# Changes to a nanobody against a Kribbella HIT domain-containing protein

Target, a HIT domain-containing protein from Kribbella: MPALDPCPFCTRIAEPSELPRSATAAVVADAYPRTPGHLLVVPLSHVGDYFAVPPNVKAEMWALVDSARSHLLANYRPDGWTVRINIGDVAGQTVDHAHIHVVPHYTSRTGNTPDENTPEETCVRSG

Starting nanobody, numbered sequentially along the chain: DVQLQASGGGSVQAGGSLRLSCVASQNTLILGDAGWYRQVPGSQRERVALIWGPNTDYAGSVEGRFTISRDNAKNSIYLQMNNLKPEDSAVYYCRALYLGIYWGQGTQVTVSS

A model of the two together, with the target as the first chain:
């Protein structure tokens, strides 16, 4: 059972969901999505450090990354993807429950996309 | 099962206004992403307006005329459509992502010249 500290991912996993899941991991929607369709893949057990996740659970998590993408393609038209793990607070991990970000990206049909207008972390862009 | 109910469509003359509403049967519209799409017969469904967290985005053809908003207490999103044009005529659909990807049934908007 997860700890009693309020973990938003443990709470989310306990809710009935139509998003993909496996025996040891689940897809959940990000509560603060960077782009429309931003999903997370999380282990069902509360393990804070990705490196401490058991190998069989990691394998199921990575299979669910593919499932998360496939689930979105029916209803979203992404043109690209960021798949990222932030491990440790100095690397940007803000929830102490391991999670893989699956972030879809879209070419602008009007010249604007949500990620192009976000002020933080367009770090590869210069002048 | 989560249900989205879209309403507020109708007929108006060009220059008029309509407000579409989309209500979810569960807390589906809180915190996740949601949006409005539209479709004319024989065309692909097109994005009209999206809302995710504090962010919004609009199709260029509606920017400045349409406003998407969310009311978490009512588990609803809205599309305020001002200065309507005949090319805005379509079936409008709401969509939400939370515990799944959910679509509402369409609501017809017809704008006459």
């Amino acid at each position: 059972m997860p700890a009693l500290d309020p973990c938003p991912f443990c709470t989310r996993i306990a809710e009935p969901s139509e998003l993909p899941r496996s025996a040891t991991a689940a897809v959940v929607a990000d509560a603060y999505p960077r782009t429309p369709g931003h999903l997370l893949v999380v282990p069902l057990s509360h393990v804070g450090d990705y490196f401490a996740v058991p190998p069989n659970v990691k394998a199921e998590m990575w299979a669910l990354v593919d499932s998360a993408r496939s689930h979105l393609l029916a209803n979203y038209r992404p043109d690209g993807w960021t798949v990222r793990i932030n491990i440790g607070d100095v690397a940007g991990q803000t929830v102490d429950h391991a999670h893989i970000h699956v972030v879809p990206h879209y070419t602008s049909r009007t010249g604007n996309t949500p990620d192009e207008n976000t002020p933080e972390e367009t770090c590869v862009r210069s002048g | 099962d989560v249900q989205l109910q879209a309403s507020g469509g109708g007929s108006v003359q060009a220059g008029g206004s309509l407000r579409l509403s989309c209500v979810a049967s569960q807390n589906t519209l809180i915190l996740g992403d949601a949006g409005w799409y539209r479709q004319v017969p024989g065309s692909q469904r097109e994005r009209v307006a999206l809302i995710w967290g504090p962010n919004t985005d609009y199709a260029g053809s509606v920017e400045g005329r349409f406003t998407i908003s969310r009311d978490n207490a009512k588990n609803s999103i809205y599309l305020q459509m001002n200065n309507l044009k005949p090319e805005d005529s379509a079936v409008y659909y709401c969509r939400a992502l939370y515990l799944g990807i959910y679509w509402g049934q369409g609501t017809q908007v017809t704008v006459s010249s």

All structures and binding outcomes here are computed rather than measured, and they may be mistaken.

## 1. p.Asn55Lys

Binder Asn55, in CDR2, has no consistent contact with the target. With lysine here, the modelled interface improves over the starting design, and this mutant becomes the reference. Lys55 only grazes target Arg34, while binder Leu97 loses contact with target Tyr76, so the contacts do not explain the gain.

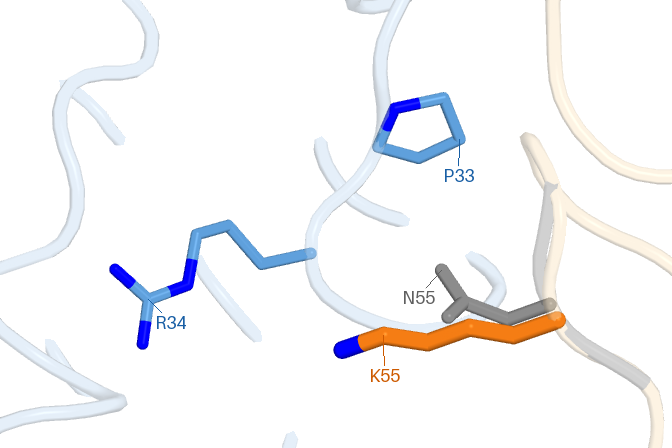
The p.Asn55Lys change near target Pro33 and Arg34, with the old side chain gray, the new one orange and target residues blue. Dashes in these pictures mark polar contacts in a single prediction; a bond that most other predictions lack is treated as absent in the text.

## 2. p.Leu31Lys/p.Trp52Gln/p.Gly53Met

Binder Trp52 lies against target Pro33, Thr35 and Pro36 and hydrogen-bonds to the Arg34 backbone. Binder Leu31 brushes target Asp30, Ala31 and Pro33, and binder Gly53 has no lasting contact. The mutant ranks far lower than the reference and yields no reliable binding geometry. Losing a broad aromatic face beside the prolines is a plausible cause, although no change is isolated.

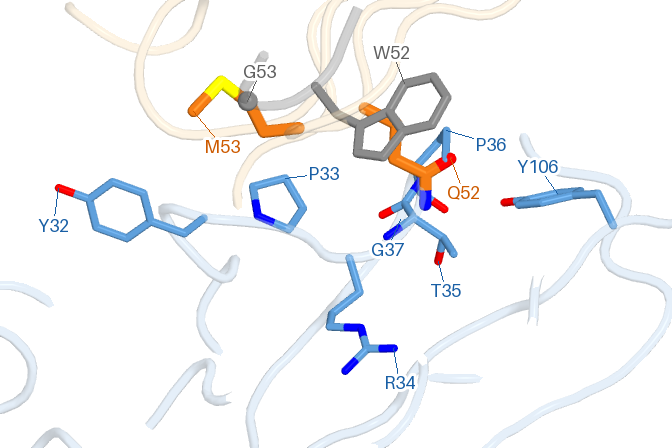
The p.Trp52Gln/p.Gly53Met changes, overlaid on the reference pose, with target Pro33, Arg34, Thr35 and Pro36.

## 3. p.Leu31Gly/p.Leu50Phe/p.Ile101Pro

Binder Leu31 is peripheral, Leu50 rests on target Pro36, and binder Ile101 nestles against target His71, Leu72, Asn75 and Tyr76. The modelled interface deteriorates sharply, leaving the nanobody's position uncertain. Proline may distort CDR3 and cover this largely helical patch poorly, but the other changes could also contribute.

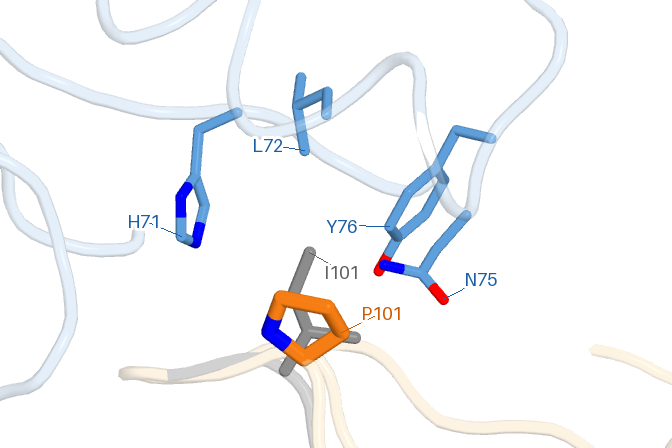
The p.Ile101Pro change, overlaid on the reference pose, with target His71, Leu72, Asn75 and Tyr76.

## 4. p.Leu50Asn/p.Leu97Gln/p.Tyr98Phe

Binder Leu50 meets target Pro36, and binder Leu97 sits against target Ala29, Gly37 and Leu39. Binder Tyr98 touches and hydrogen-bonds to target Arg12. This combination is predicted to destabilize the complex severely, and no dependable pose emerges. Polar amides probably suit the leucines' nonpolar surroundings badly; the effect of removing the tyrosine hydroxyl cannot be separated.

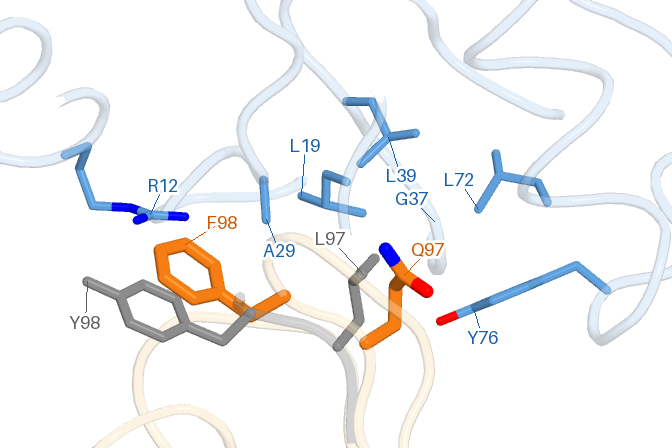
The p.Leu97Gln/p.Tyr98Phe changes, overlaid on the reference pose, with target Arg12, Ala29, Gly37 and Leu39.

## 5. p.Gly32Ser/p.Gly53Pro/p.Gly100Leu

Binder Gly32 skims target Asp30 and Pro33, binder Gly100 skims target Glu18 and Leu19, and binder Gly53 makes no regular contact. Replacing all three ranks far lower, with no convincing placement on the target. Glycine permits tight approaches and unusual backbone angles, which at least one of these loops may need.

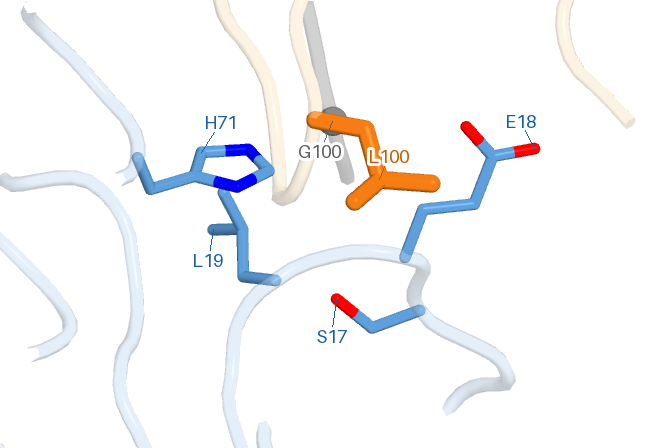
The p.Gly100Leu change, overlaid on the reference pose, with target Ser17, Glu18 and Leu19.

## 6. p.Leu99Arg

Binder Leu99 leans on target Ser17, and its backbone hydrogen-bonds to Ser17 and to the target Glu18 backbone. The modelled interface deteriorates greatly, and the pose becomes unreliable. Arginine could in principle keep those backbone bonds, so its long, charged side chain may simply not fit the loop as currently arranged.

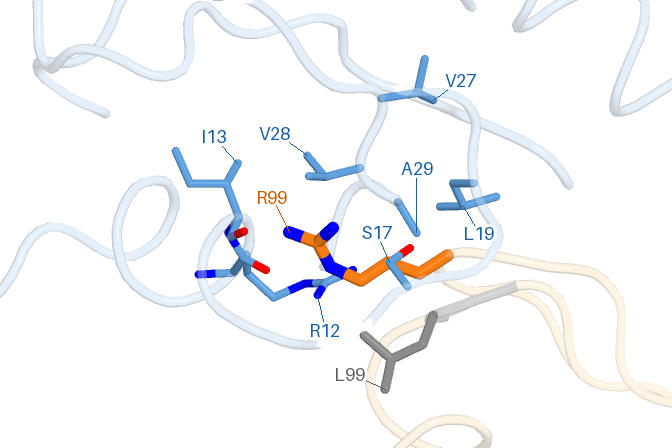
The p.Leu99Arg change, overlaid on the reference pose, with target Arg12, Ser17 and Leu19.

## 7. p.Asp33Glu/p.Leu97Phe/p.Tyr102Arg

Binder Asp33 contacts target Pro36 and Tyr76 and hydrogen-bonds to Tyr76 and the Gly37 backbone. Binder Leu97 adjoins target Ala29, Gly37 and Leu39, while binder Tyr102 lies against target Glu18. The mutant falls far below the reference in rank and has no trustworthy pose. Larger side chains at 33 and 97 may crowd the site, outweighing any attraction between Arg102 and target Glu18.

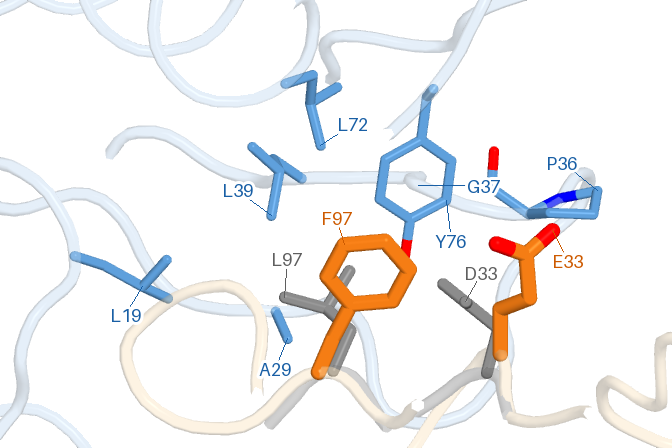
The p.Asp33Glu/p.Leu97Phe changes, overlaid on the reference pose, with target Ala29, Pro36, Gly37, Leu39 and Tyr76.

## 8. p.Gly32Asn/p.Asp33Phe/p.Arg95Trp

Binder Asp33 and Arg95 both touch and hydrogen-bond to target Tyr76, with Asp33 also bonding to the target Gly37 backbone. Binder Gly32 lightly touches target Asp30 and Pro33. The changes are predicted to destabilize the complex strongly, and no clear binding mode remains. Bulky rings probably cannot reproduce the polar arrangement around target Tyr76, though individual effects are unresolved.

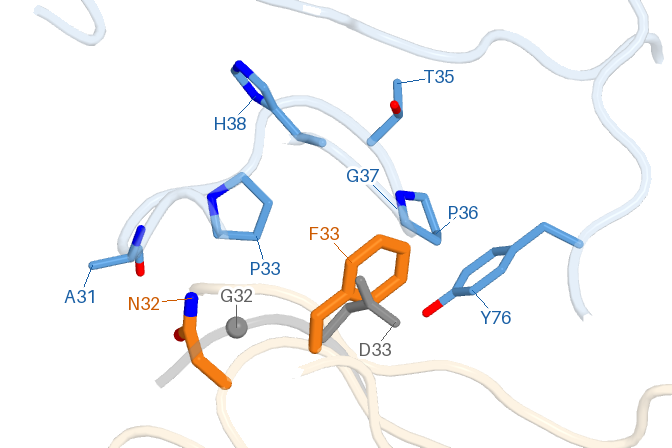
The p.Gly32Asn/p.Asp33Phe changes, overlaid on the reference pose, with target Pro33, Pro36, Gly37 and Tyr76.

## 9. p.Pro54Gly/p.Tyr98Gly/p.Leu99Arg

Binder Pro54 has no persistent target contact, Tyr98 touches and hydrogen-bonds to target Arg12, and binder Leu99 engages target Ser17 and Glu18. The modelled interface improves greatly, and this mutant, which retains Lys55, becomes the reference.

The pose shifts. Binder Arg99 now lies along target Glu15 and Ser17, forms a salt bridge with Glu15, and keeps the backbone hydrogen bonds to Ser17 and Glu18. Binder Gly98 just reaches target Leu19 and Ala29, while binder Gly54 still has no steady partner. Since arginine alone ranks far lower in mutant 6, its effect depends on context. Gly98 may provide the room or flexibility it needs to reach target Glu15, but a role for Gly54 cannot be excluded.

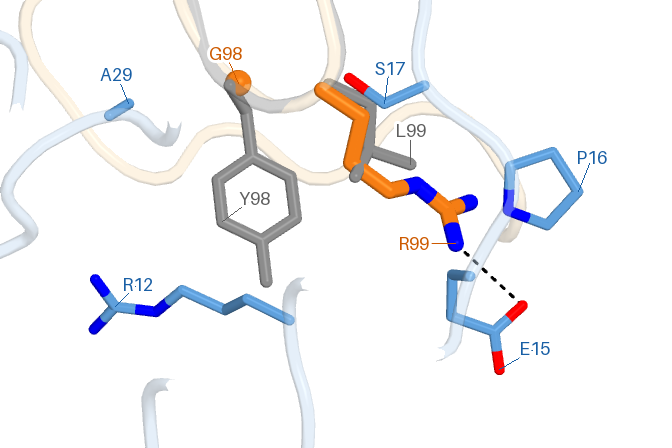
The p.Tyr98Gly/p.Leu99Arg changes with target Arg12, Glu15, Ser17 and Ala29.

## 10. p.Arg95Phe

In the current reference, binder Arg95 rests against target Tyr76 and hydrogen-bonds to the target Asn75 backbone. Phenylalanine ranks far lower, and the nanobody cannot be placed with confidence. A rigid ring without hydrogen-bond donors probably cannot replace arginine's long polar reach to the end of this helix.

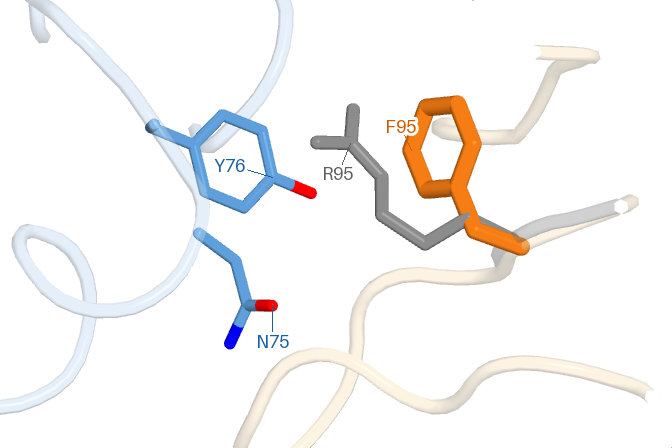
The p.Arg95Phe change, overlaid on the reference pose, with target Asn75 and Tyr76.

## 11. p.Trp52Leu/p.Gly98Trp/p.Arg99His

Binder Trp52 covers the target loop from Pro33 to Pro36, binder Gly98 grazes target Leu19 and Ala29, and binder Arg99 pairs with target Glu15. A large deterioration of the modelled interface follows, with no credible pose. Leucine offers less surface, tryptophan may crowd position 98, and the shorter, mostly neutral histidine is unlikely to keep the salt bridge. Any of these could be responsible.

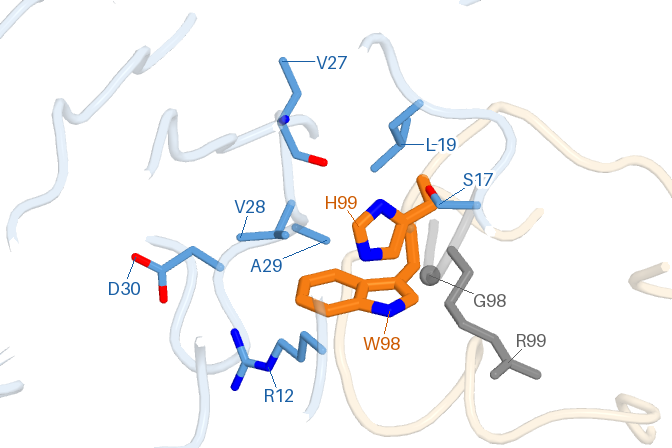
The p.Gly98Trp/p.Arg99His changes, overlaid on the reference pose, with target Arg12, Ser17, Leu19 and Ala29.

## 12. p.Ile101Gln

Binder Ile101 fits against target His71, Leu72, Asn75 and Tyr76. Glutamine is predicted to destabilize the complex substantially. In a shifted pose, Gln101 keeps contact with target Asn75 and Tyr76 and hydrogen-bonds to the latter, while binder Arg95 gains packing against target Asn75. However, position 101 no longer touches target His71 or Leu72, suggesting that the added hydrogen bond cannot compensate for isoleucine's close fit.

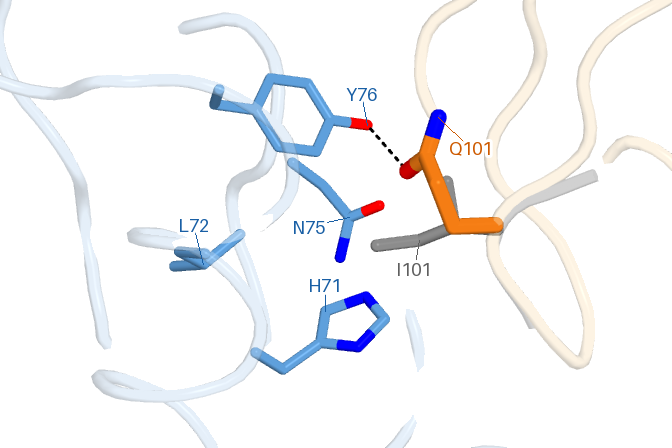
The p.Ile101Gln change with target His71, Leu72, Asn75 and Tyr76.

## 13. p.Gly53Pro/p.Arg95Tyr/p.Arg99Glu

Binder Gly53 now brushes target Pro33. Binder Arg95 engages target Asn75 and Tyr76, and binder Arg99 forms the salt bridge to target Glu15. This mutant ranks far lower and lacks a well-defined pose. Glutamate would put a negative charge near target Glu15, a likely liability, but tyrosine at 95 and a stiffened CDR2 may share the responsibility.

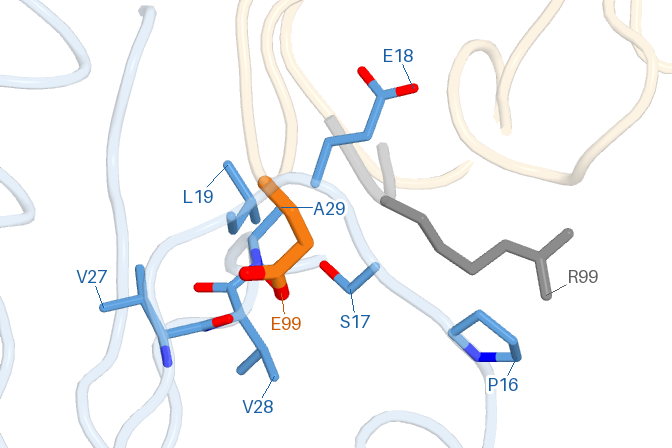
The p.Arg99Glu change, overlaid on the reference pose, with target Pro16, Ser17, Glu18 and Leu19.

## 14. p.Ile101Met

Binder Ile101 spans the patch formed by target His71, Leu72, Asn75 and Tyr76. With methionine, the modelled interface deteriorates markedly. The pose moves, and Met101 retains target Asn75 and Tyr76 but loses His71 and Leu72, as glutamine does. Hydrophobicity alone therefore seems insufficient, and isoleucine's compact, branched shape probably matters.

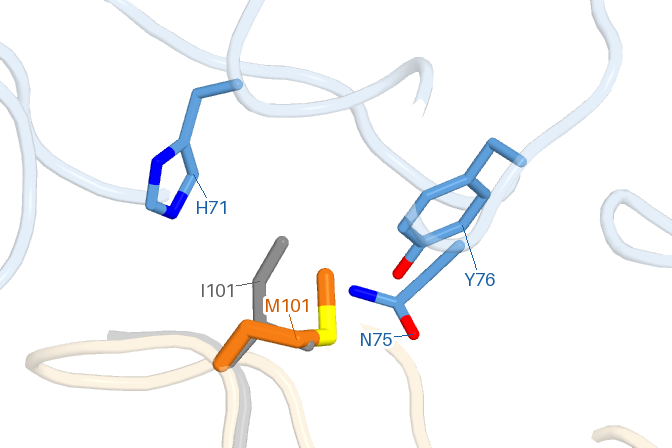
The p.Ile101Met change, with the reference binder overlaid on the mutant's pose, beside target His71, Asn75 and Tyr76.

## 15. p.Arg95Met/p.Leu97Tyr/p.Ile101Leu

Binder Arg95 and Ile101 both contact target Asn75 and Tyr76, with Ile101 extending to target His71 and Leu72. Binder Leu97 meets target Ala29, Gly37 and Leu39. Together the changes are predicted to destabilize the complex greatly, leaving its geometry unresolved. Methionine cannot supply arginine's hydrogen bond, tyrosine may be too large, and leucine branches differently from isoleucine; their contributions cannot be told apart.

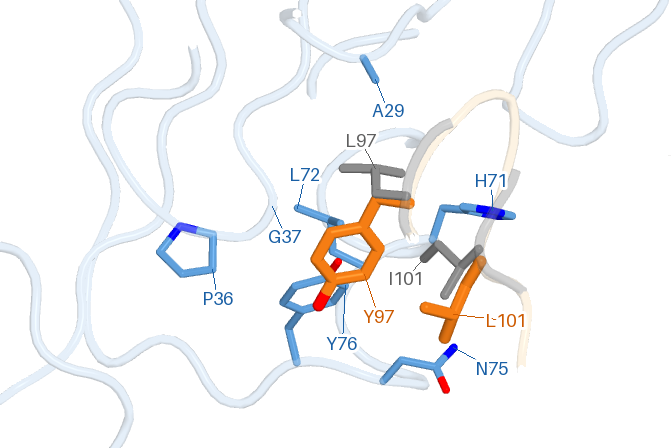
The p.Leu97Tyr/p.Ile101Leu changes, overlaid on the reference pose, with target Ala29, Gly37, His71, Leu72 and Tyr76.

## 16. p.Asp33Phe

Binder Asp33 sits against target Pro36 and Tyr76, hydrogen-bonding to Tyr76 and the Gly37 backbone. This change alone ranks far lower and gives no reliable pose. Phenylalanine's side chain can form neither bond and needs more room, supporting the inference that this site suits a short hydrogen-bond acceptor.

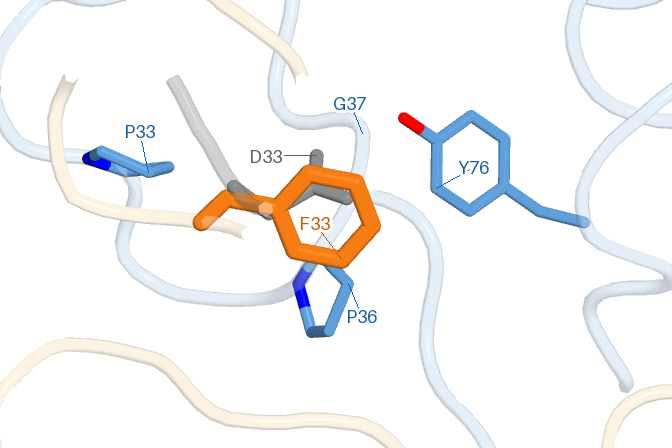
The p.Asp33Phe change with target Pro33, Pro36, Gly37 and Tyr76.

## 17. p.Asp57Glu

Binder Asp57, in CDR2, has no sustained contact with the target. Lengthening it to glutamate makes the modelled interface deteriorate sharply, and the pose is no longer dependable. The charge is unchanged, and the contacts offer no explanation.

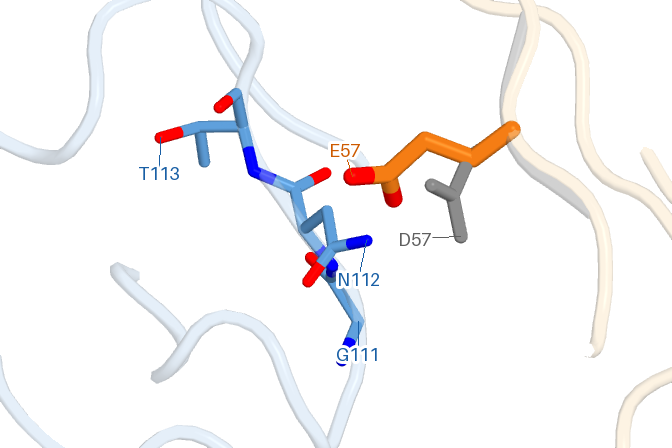
The p.Asp57Glu change, overlaid on the reference pose, with target Gly111, Asn112 and Thr113.

## 18. p.Leu31Met/p.Asp33Asn/p.Leu97Thr

In the reference, binder Leu31 lies against target Arg12. Binder Asp33 bonds to target Gly37 and Tyr76, and binder Leu97 contacts target Ala29, Gly37 and Leu39. The mutant ranks far lower, with no convincing binding mode. Asparagine trades an acceptor oxygen for a donor group, and threonine may underfill the nonpolar site, but neither can be singled out from the accompanying methionine.

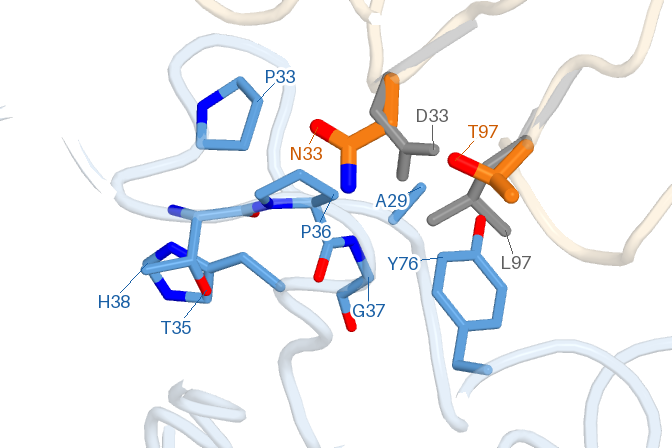
The p.Asp33Asn/p.Leu97Thr changes, overlaid on the reference pose, with target Ala29, Pro36, Gly37 and Tyr76.

## Final design and what the predictions favor

The best design is mutant 9, which carries p.Pro54Gly/p.Asn55Lys/p.Tyr98Gly/p.Leu99Arg. It ranks far higher than the starting nanobody, and its interface is predicted with confidence.

Final sequence: DVQLQASGGGSVQAGGSLRLSCVASQNTLILGDAGWYRQVPGSQRERVALIWGGKTDYAGSVEGRFTISRDNAKNSIYLQMNNLKPEDSAVYYCRALGRGIYWGQGTQVTVSS

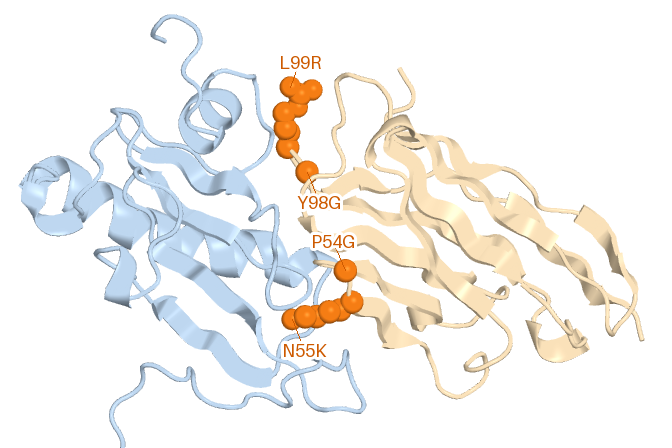
The whole final complex, with the target pale blue, the binder pale orange and side chains that differ from the start shown as orange spheres.

Around target Tyr76, the predictions favor a short acceptor at binder 33, a long donor at 95 reaching the target Asn75 backbone, and branched isoleucine at 101 extending to target His71 and Leu72. Single changes support keeping each of these residues. Binder Trp103 adds a hydrogen bond to target Asn75.

At the target's acidic loop, they favor binder Arg99 paired with Glu15, but only alongside Gly98 and Gly54, with the backbone bonds to target Ser17 and Glu18 preserved. Binder Lys55 is also favored, for unclear reasons.

Nonpolar contacts complete the modelled interface: binder Trp52 and Leu50 on the target's proline-rich loop, and binder Leu97 against target Ala29, Gly37 and Leu39. These are changed only in combinations, so the case for their aromatic and aliphatic side chains is less direct.

The predictions argue against phenylalanine at binder 33 or 95, glutamine or methionine at 101, glutamate at 57, and introducing Arg99 on its own.